Q: The target is an inhibitor I9 domain-containing protein from an unclassified Streptomyces, possibly just one domain of it: MIRYVGQSAGAAAAAPADWPTYLITVRRGLDPGTVARSYGITPVHVYRHALNGFAAPLSPEQVTALQETPLVESVEEDGAASGAGATA

The starting binder is a nanobody, numbered sequentially along its chain: QVQLVESGGGSVQPGESLRLSCQASGRLSYFLALAWYRQAPGKQRELVARIDAGGATEYGDSAWGRFTISRDNTRNTVYLQMTSLNVEDTAVYYCNGERFDDDDPSTTVDYWGRGTQVTVSS

The two are predicted to dock like this:
């Protein structure tokens, strides 16, 4: 049996729906889904054409980590898109 | 070319501790995940510990509670702290790193060290 250890147990940041959504631009040529997975992030969307990146609700710790990696070109907070007429 | 070089192996008695180091020739910050595996004679290679780029860790059943993986990006080194060693921990320990392929960055590759021997005996 393999057990996961390393993140603070029960140190629940707000649920992902409570975190702001960020747009992450990944370095050209790198697979954005692979980068997200390596940070334990489940994206709400992955972009592979005009934007090479992903969108996800992120904790402050995740934002800091992504801002510090050479694999990511930018981290930008997306506007609130819930319930107010967000488009696909 | 990226190289991973293990050190810190040796012979110890049951109950003792040992710390393994894995030095990368490139920057650790380019790795998606770093891990320690081990293989004892006649057994399949097994995961001991993994740390992903976000710092989350995963341990194999044999290591849980006794071993700790950590990384120091400043020194380009990943460590395995082993405590409460017993004879079943005798194995060759391998450093592993997954990163994007320099020649085709749309894919990933695994790099492996040559291994370091850990022997636990009375």
């Amino acid at each position: 049996m393999i057990r996961y250890v390393g993140q603070s147990a029960g140190a629940a940041a707000a649920a992902p729906a409570d975190w702001p959504t960020y747009l992450i631009t990944v370095r050209r040529g790198l697979d954005p889904g692979t980068v997200a997975r390596s940070y334990g992030i489940t994206p709400v969307h992955v972009y592979r054409h005009a934007l090479n990146g992903f969108a996800a609700p992120l904790s402050p710790e995740q934002v800091t980590a992504l801002q510090e990696t050479p694999l990511v070109e930018s981290v930008e907070e997306d506007g609130a898109a819930s319930g107010a007429g967000a488009t696909a | 070319q990226v190289q991973l070089v293990e050190s810190g192996g040796g012979s110890v008695q049951p109950g003792e501790s040992l710390r393994l180091s894995c030095q990368a020739s490139g920057r650790l910050s380019y790795f998606l995940a770093l891990a320690w595996y081990r293989q004892a004679p006649g057994k399949q290679r097994e995961l001991v510990a993994r740390i992903d780029a976000g710092g989350a860790t995963e341990y194999g059943d044999s290591a849980w509670g006794r071993f700790t993986i950590s990384r120091d990006n400043t020194r380009n080194t990943v460590y395995l702290q082993m405590t409460s060693l017993n004879v079943e921990d005798t194995a060759v320990y391998y450093c592993n790193g997954e990163r994007f392929d320099d020649d085709d960055p749309s894919t990933t590759v695994d790099y492996w060290g040559r291994g370091t021997q850990v022997t636990v005996s009375s």

All structures and binding effects here are computed predictions and should not be taken as measurements.

For the first trial, indicate whether G54->V raises, lowers, or preserves binding to the target.

A: It lowers predicted binding sharply. The binder's G54, in CDR2, makes a backbone-to-backbone hydrogen bond with S38 in a target helix. With valine, no reliable bound arrangement emerges. Such a close approach of main chains may leave no room for a branched side chain. The starting design remains the running best.

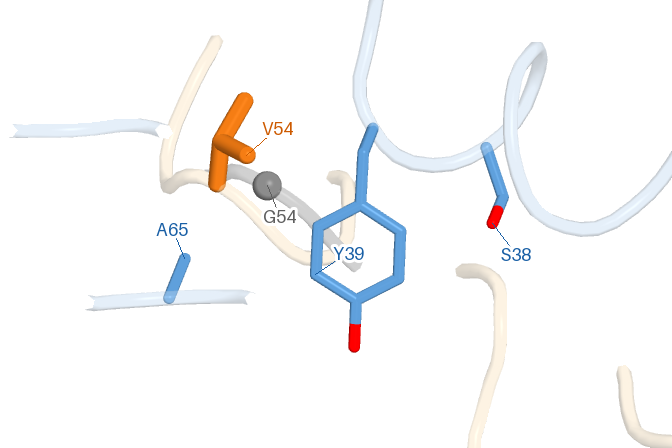
G54->V is shown near target S38, Y39 and A65, with the old side chain gray, the new one orange and target residues blue. In every panel, a dashed line is a polar contact in that particular model; only those that persist from model to model count as bonds in the text.

Q: Tell me whether P105->G affects how the binder binds the target.

A: It seems to: predicted binding improves. The CDR3 proline only grazes the target loop at G29, L30 and D31, whereas glycine forms a main-chain hydrogen bond with D31. Glycine offers both flexibility and the backbone NH that proline lacks, and either could help it meet that loop. The replacement joins the running best.

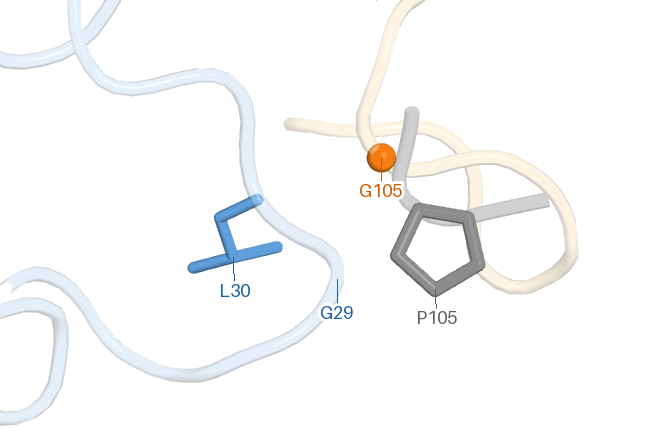
P105->G is shown beside target G29 and L30.

Q: How does binding shift, if at all, with G105->L?

A: It shifts downward in the prediction. Leucine rests against target G29 and L30, but the backbone bond with D31 disappears. The added nonpolar contact apparently does not repay that loss, so glycine stays.

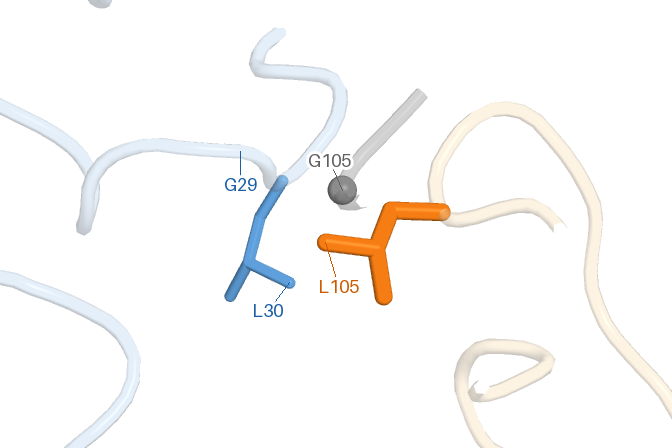
G105->L is shown beside target G29 and L30.

Q: Is this binder improved by Y30->V + D52->T?

A: It appears so, by prediction. In CDR1, the smaller valine keeps tyrosine's contact with target P70. In CDR2, aspartate lies against target S38, while threonine only brushes it. The binder also repositions, and its S29 now meets target T69 and gains a hydrogen bond to it through the backbone. That closer fit may explain the benefit, though neither replacement can be credited alone. Both enter the running best.

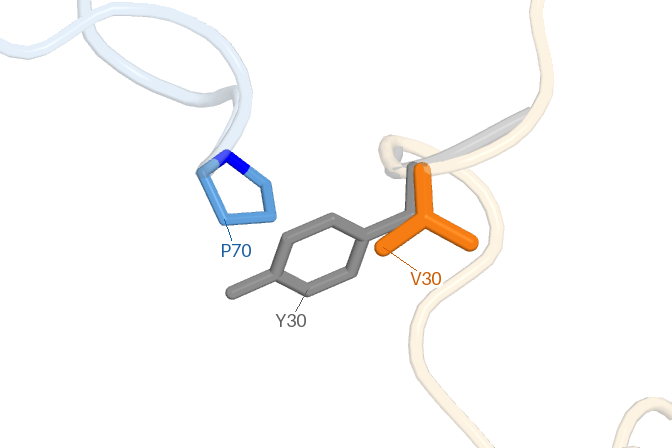
Y30->V is shown at target P70, with the old binder laid onto the new pose.

Q: Does G105->S weaken or strengthen binding to the target?

A: It weakens it, the model predicts. Serine hydrogen-bonds to the backbone of target G29, but gives up the main-chain bond with D31. Since leucine loses that bond too, even a small side chain probably disturbs the geometry glycine allows. Glycine is kept.

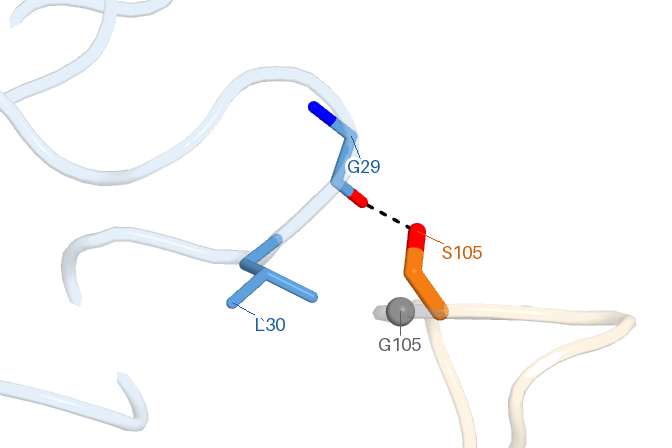
G105->S is shown beside target G29 and L30.

Q: Indicate whether V30->F + L32->H raises, lowers, or preserves binding.

A: It greatly lowers predicted binding, leaving no convincing complex. These CDR1 replacements remove the valine touching target P70 and the leucine lying against T34 and S38. Tyrosine was accommodated at binder position 30 earlier, which casts some suspicion on the more polar histidine, but the two effects cannot be separated. Neither is kept.

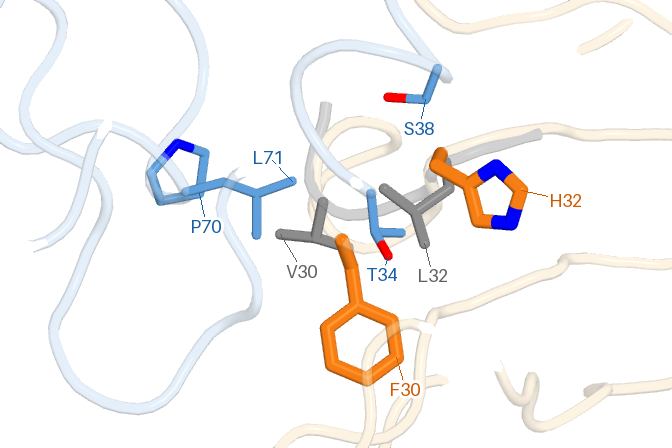
V30->F + L32->H is shown near target T34, S38, P70 and L71, with the variant laid onto the earlier design's pose.

Q: Tell me whether G54->E affects how the binder binds.

A: It seems to: predicted binding weakens severely. Glycine's backbone bond with target S38 gives way to an uncertain placement of the whole binder. Glutamate is charged and valine is not, so their shared result suggests a problem of space or backbone shape. The running best is unchanged.

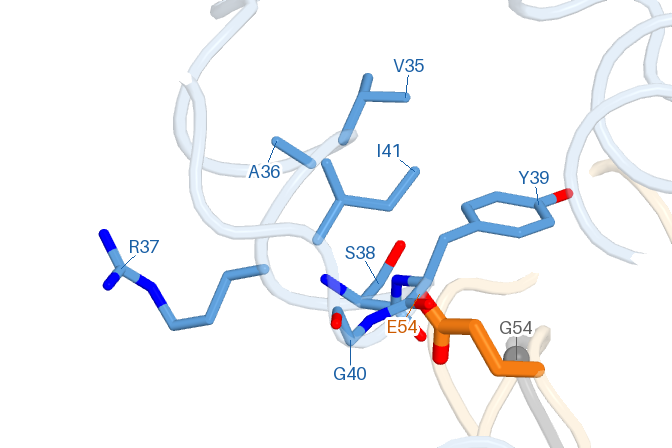
G54->E is shown beside target residues V35 through I41, with the variant laid onto the earlier design's pose.

Q: Can you tell me how binding shifts, if at all, with S29->T?

A: It is predicted to shift upward. In the running best, this CDR1 serine hydrogen-bonds to the backbone of target E68, touches T69 and bonds to T69 through its own backbone. Threonine preserves all of that and also nestles against E68. Its extra methyl group plausibly improves the fit without sacrificing the hydroxyl. T29 is carried forward.

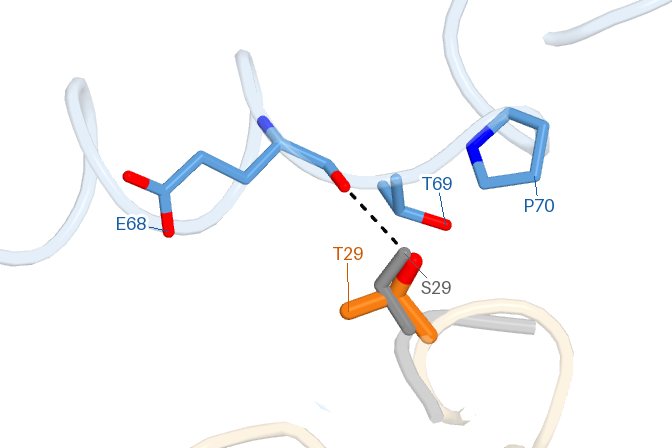
S29->T is shown with target E68, T69 and P70.

Q: Is this binder improved by T52->Y + F100->I?

A: It appears not; predicted binding worsens greatly, with no dependable pose. The binder's T52 only skims target S38, but F100 in CDR3 sits against L30, T34, V35 and L71, a largely nonpolar patch. Isoleucine may cover that patch poorly, or tyrosine may crowd the helix. Both are dropped.

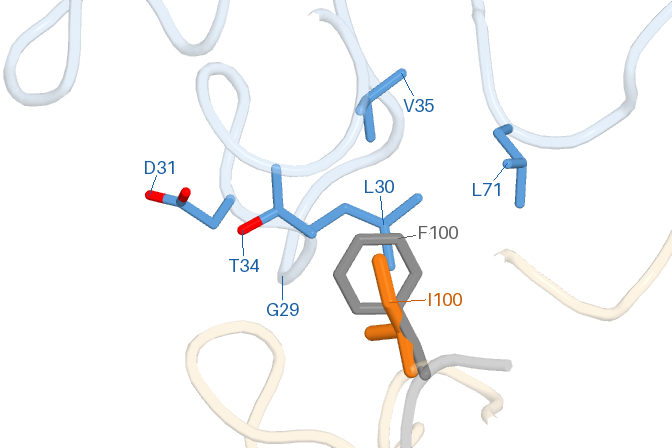
F100->I is shown near target G29, L30, D31, T34, V35 and L71.

Q: Does T107->K weaken or strengthen binding?

A: Neither; predicted binding is about steady. Neither threonine nor lysine at this CDR3 position makes lasting contact with the target, so the new charge seems to find no partner. The running best retains threonine.

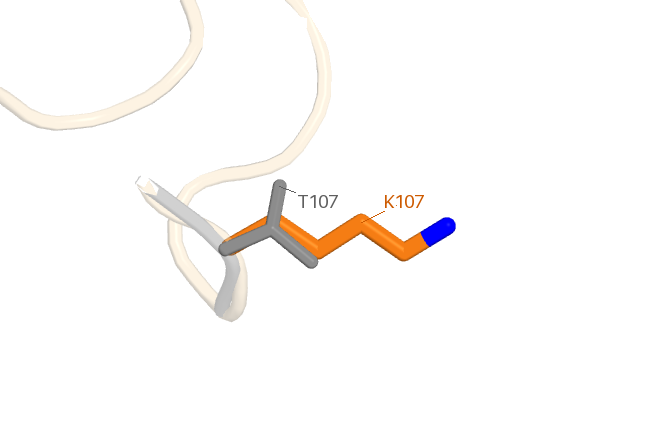
T107->K is shown, with no target residue close enough to draw.

Q: Indicate whether R99->A raises, lowers, or preserves binding.

A: It lowers computed binding, although neither residue at this CDR3 position steadily touches the target. The binder moves: its V30 gains contact with target L71, but its R27 and T29 lose their hydrogen bonds to the backbone of target E68, and T29 no longer leans on that residue. Arginine may help position the binding loops indirectly, and it stays.

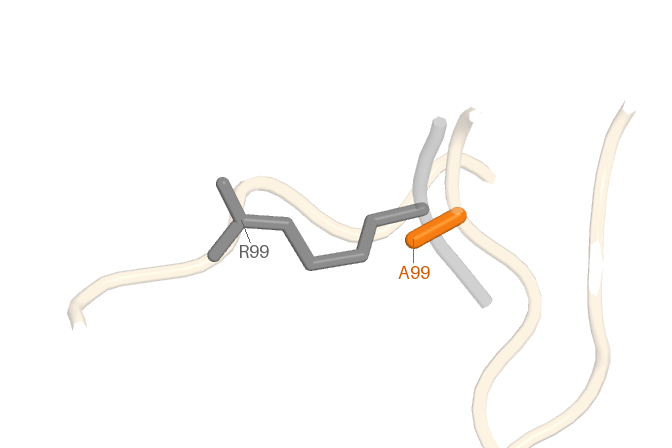
R99->A is shown, with no target residue close enough to draw.

Q: Tell me whether D102->E affects how the binder binds.

A: It doesn't appear to in the prediction. The replacement lengthens a CDR3 side chain while keeping its negative charge, and neither version engages the target consistently. The running best keeps aspartate.

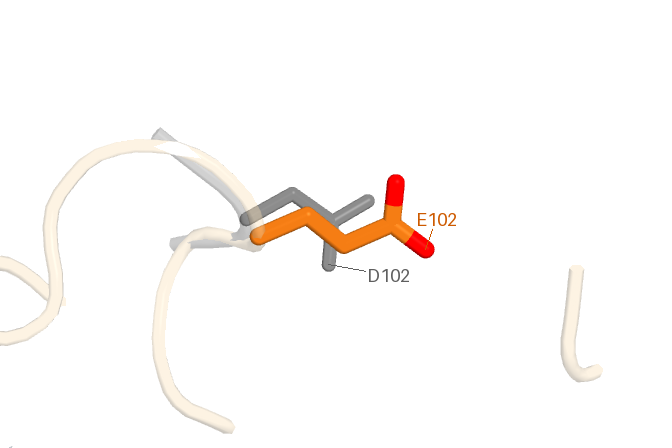
D102->E is shown, with no target residue close enough to draw.

Q: How does binding shift, if at all, with F100->Y + G105->D?

A: It shifts far downward in the model, and no trustworthy complex forms. Tyrosine adds a hydroxyl to the ring that meets target L30, T34, V35 and L71. Aspartate puts a negative side chain where glycine bonds with target D31, itself acidic. Either could be costly, and neither is adopted.

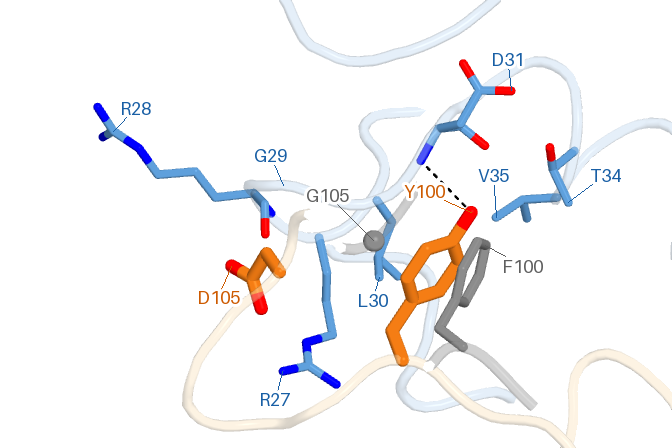
F100->Y + G105->D is shown near target residues R27 through D31, T34 and V35.

Q: Is this binder improved by L32->M?

A: It appears not; predicted binding worsens drastically. Leucine fits against T34 and S38 on the target helix, while the methionine variant finds no clear docking position. Both are nonpolar, so leucine's branched shape probably matters. The histidine tried here earlier also belonged to a much poorer variant. Leucine stays.

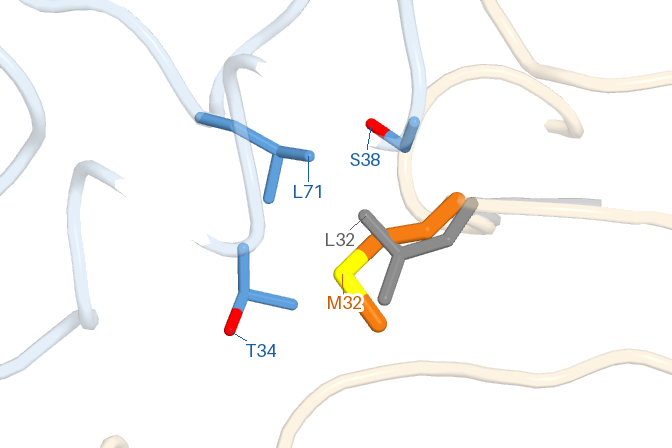
L32->M is shown near target T34, S38 and L71.

Q: Does G54->L weaken or strengthen binding?

A: It weakens it heavily, by prediction. Leucine reaches target E61 and Q62, but glycine's backbone bond with S38 is gone. The binder's A53 also loses its backbone bond and contact with S38, and its L32 leaves target T34. The side chain seems to pry the binder off the helix, and it is not kept.

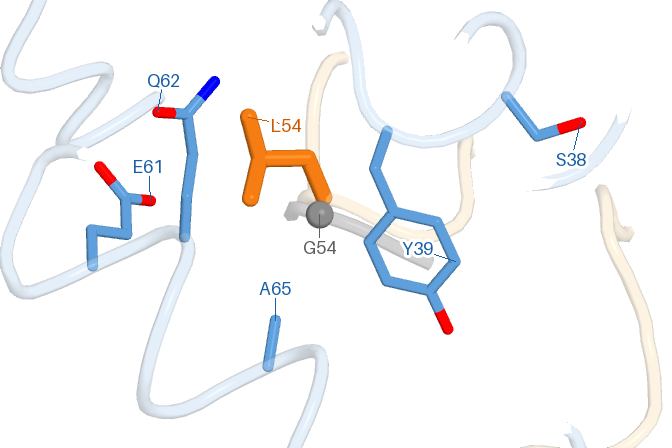
G54->L is shown with target S38, Y39, E61, Q62 and A65.

Q: Indicate whether R27->N + G54->Y raises, lowers, or preserves binding.

A: It lowers predicted binding by a wide margin. In CDR1, arginine's hydrogen bond to the backbone of target E68 is exchanged for asparagine's contact with P70. Tyrosine meets target Y39 and G40 in place of glycine's bond with S38. The binder shifts, losing A53's backbone bond with S38, L32's contact with T34 and T29's contact with E68. The damage resembles that from G54->L, but asparagine may contribute. Both are set aside.

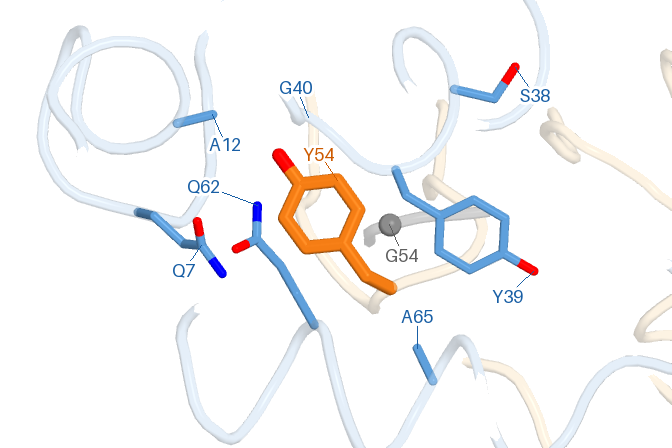
G54->Y is shown among target residues including S38, Y39, G40, Q62 and A65.

Q: Tell me whether Y59->R + F100->I affects how the binder binds.

A: It seems to: predicted binding weakens greatly, and the binder has no well-defined placement. Its Y59, in CDR2, only lightly touches target Y4, whereas F100 covers the patch around target L30 and V35. Both variants containing I100 fare badly, which points toward the lost ring, though that replacement is never tried alone. The running best stands.

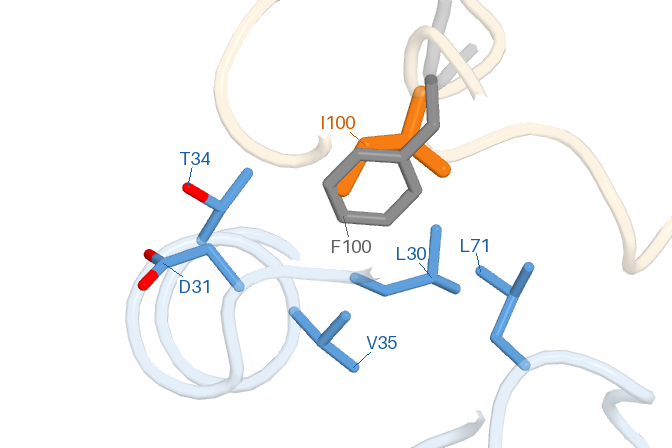
F100->I is shown near target L30, D31, T34, V35 and L71.

Q: Can you tell me how binding shifts, if at all, with G54->S?

A: It shifts steeply downward in the prediction. Even serine, small and polar, yields no credible complex in place of glycine's backbone pairing with target S38. The position likely needs either the absence of a side chain or a backbone conformation that glycine adopts most easily. Glycine stays.

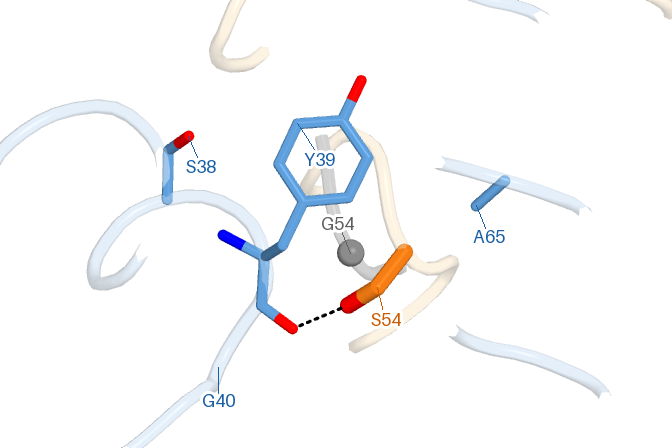
G54->S is shown near target S38, Y39, G40 and A65.

Q: Which design is best overall?

A: The one carrying S29->T + Y30->V + D52->T + P105->G. It is predicted to bind far better than the start, with a confidently modelled interface.

Its sequence is: QVQLVESGGGSVQPGESLRLSCQASGRLTVFLALAWYRQAPGKQRELVARITAGGATEYGDSAWGRFTISRDNTRNTVYLQMTSLNVEDTAVYYCNGERFDDDDGSTTVDYWGRGTQVTVSS

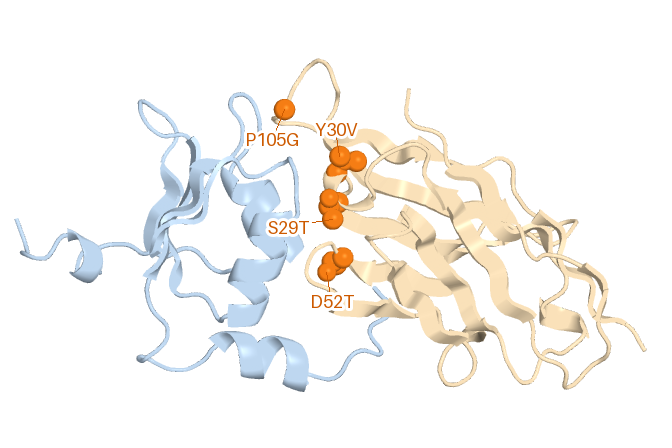
The final complex shows the target in pale blue, the binder in pale orange and the side chains that differ from the start as orange spheres.

Q: What does this target want from a binder?

A: The predictions favor close backbone contact supported by well-fitted nonpolar side chains. At the target helix, the binder's A53 and G54 bond with the backbone of S38, and leucine suits position 32 against T34 and S38. The binder's F100 covers target L30, T34, V35 and L71, while glycine at 105 permits the backbone bond with target D31.

Along target E68 to P70, the predictions favor threonine at binder position 29, with R27 adding a hydrogen bond and the compact V30 touching P70. V30 and T52 are supported only as a pair. The framework's W64 also rests against target Y4, though no trial probes it.

The models argue against side chains at binder positions 54 and 105, against swapping L32 even for methionine, and against removing R99 despite its lack of steady target contact. Changing F100 looks risky, although that evidence comes only from paired replacements. The changes tried at 102 and 107 make little predicted difference.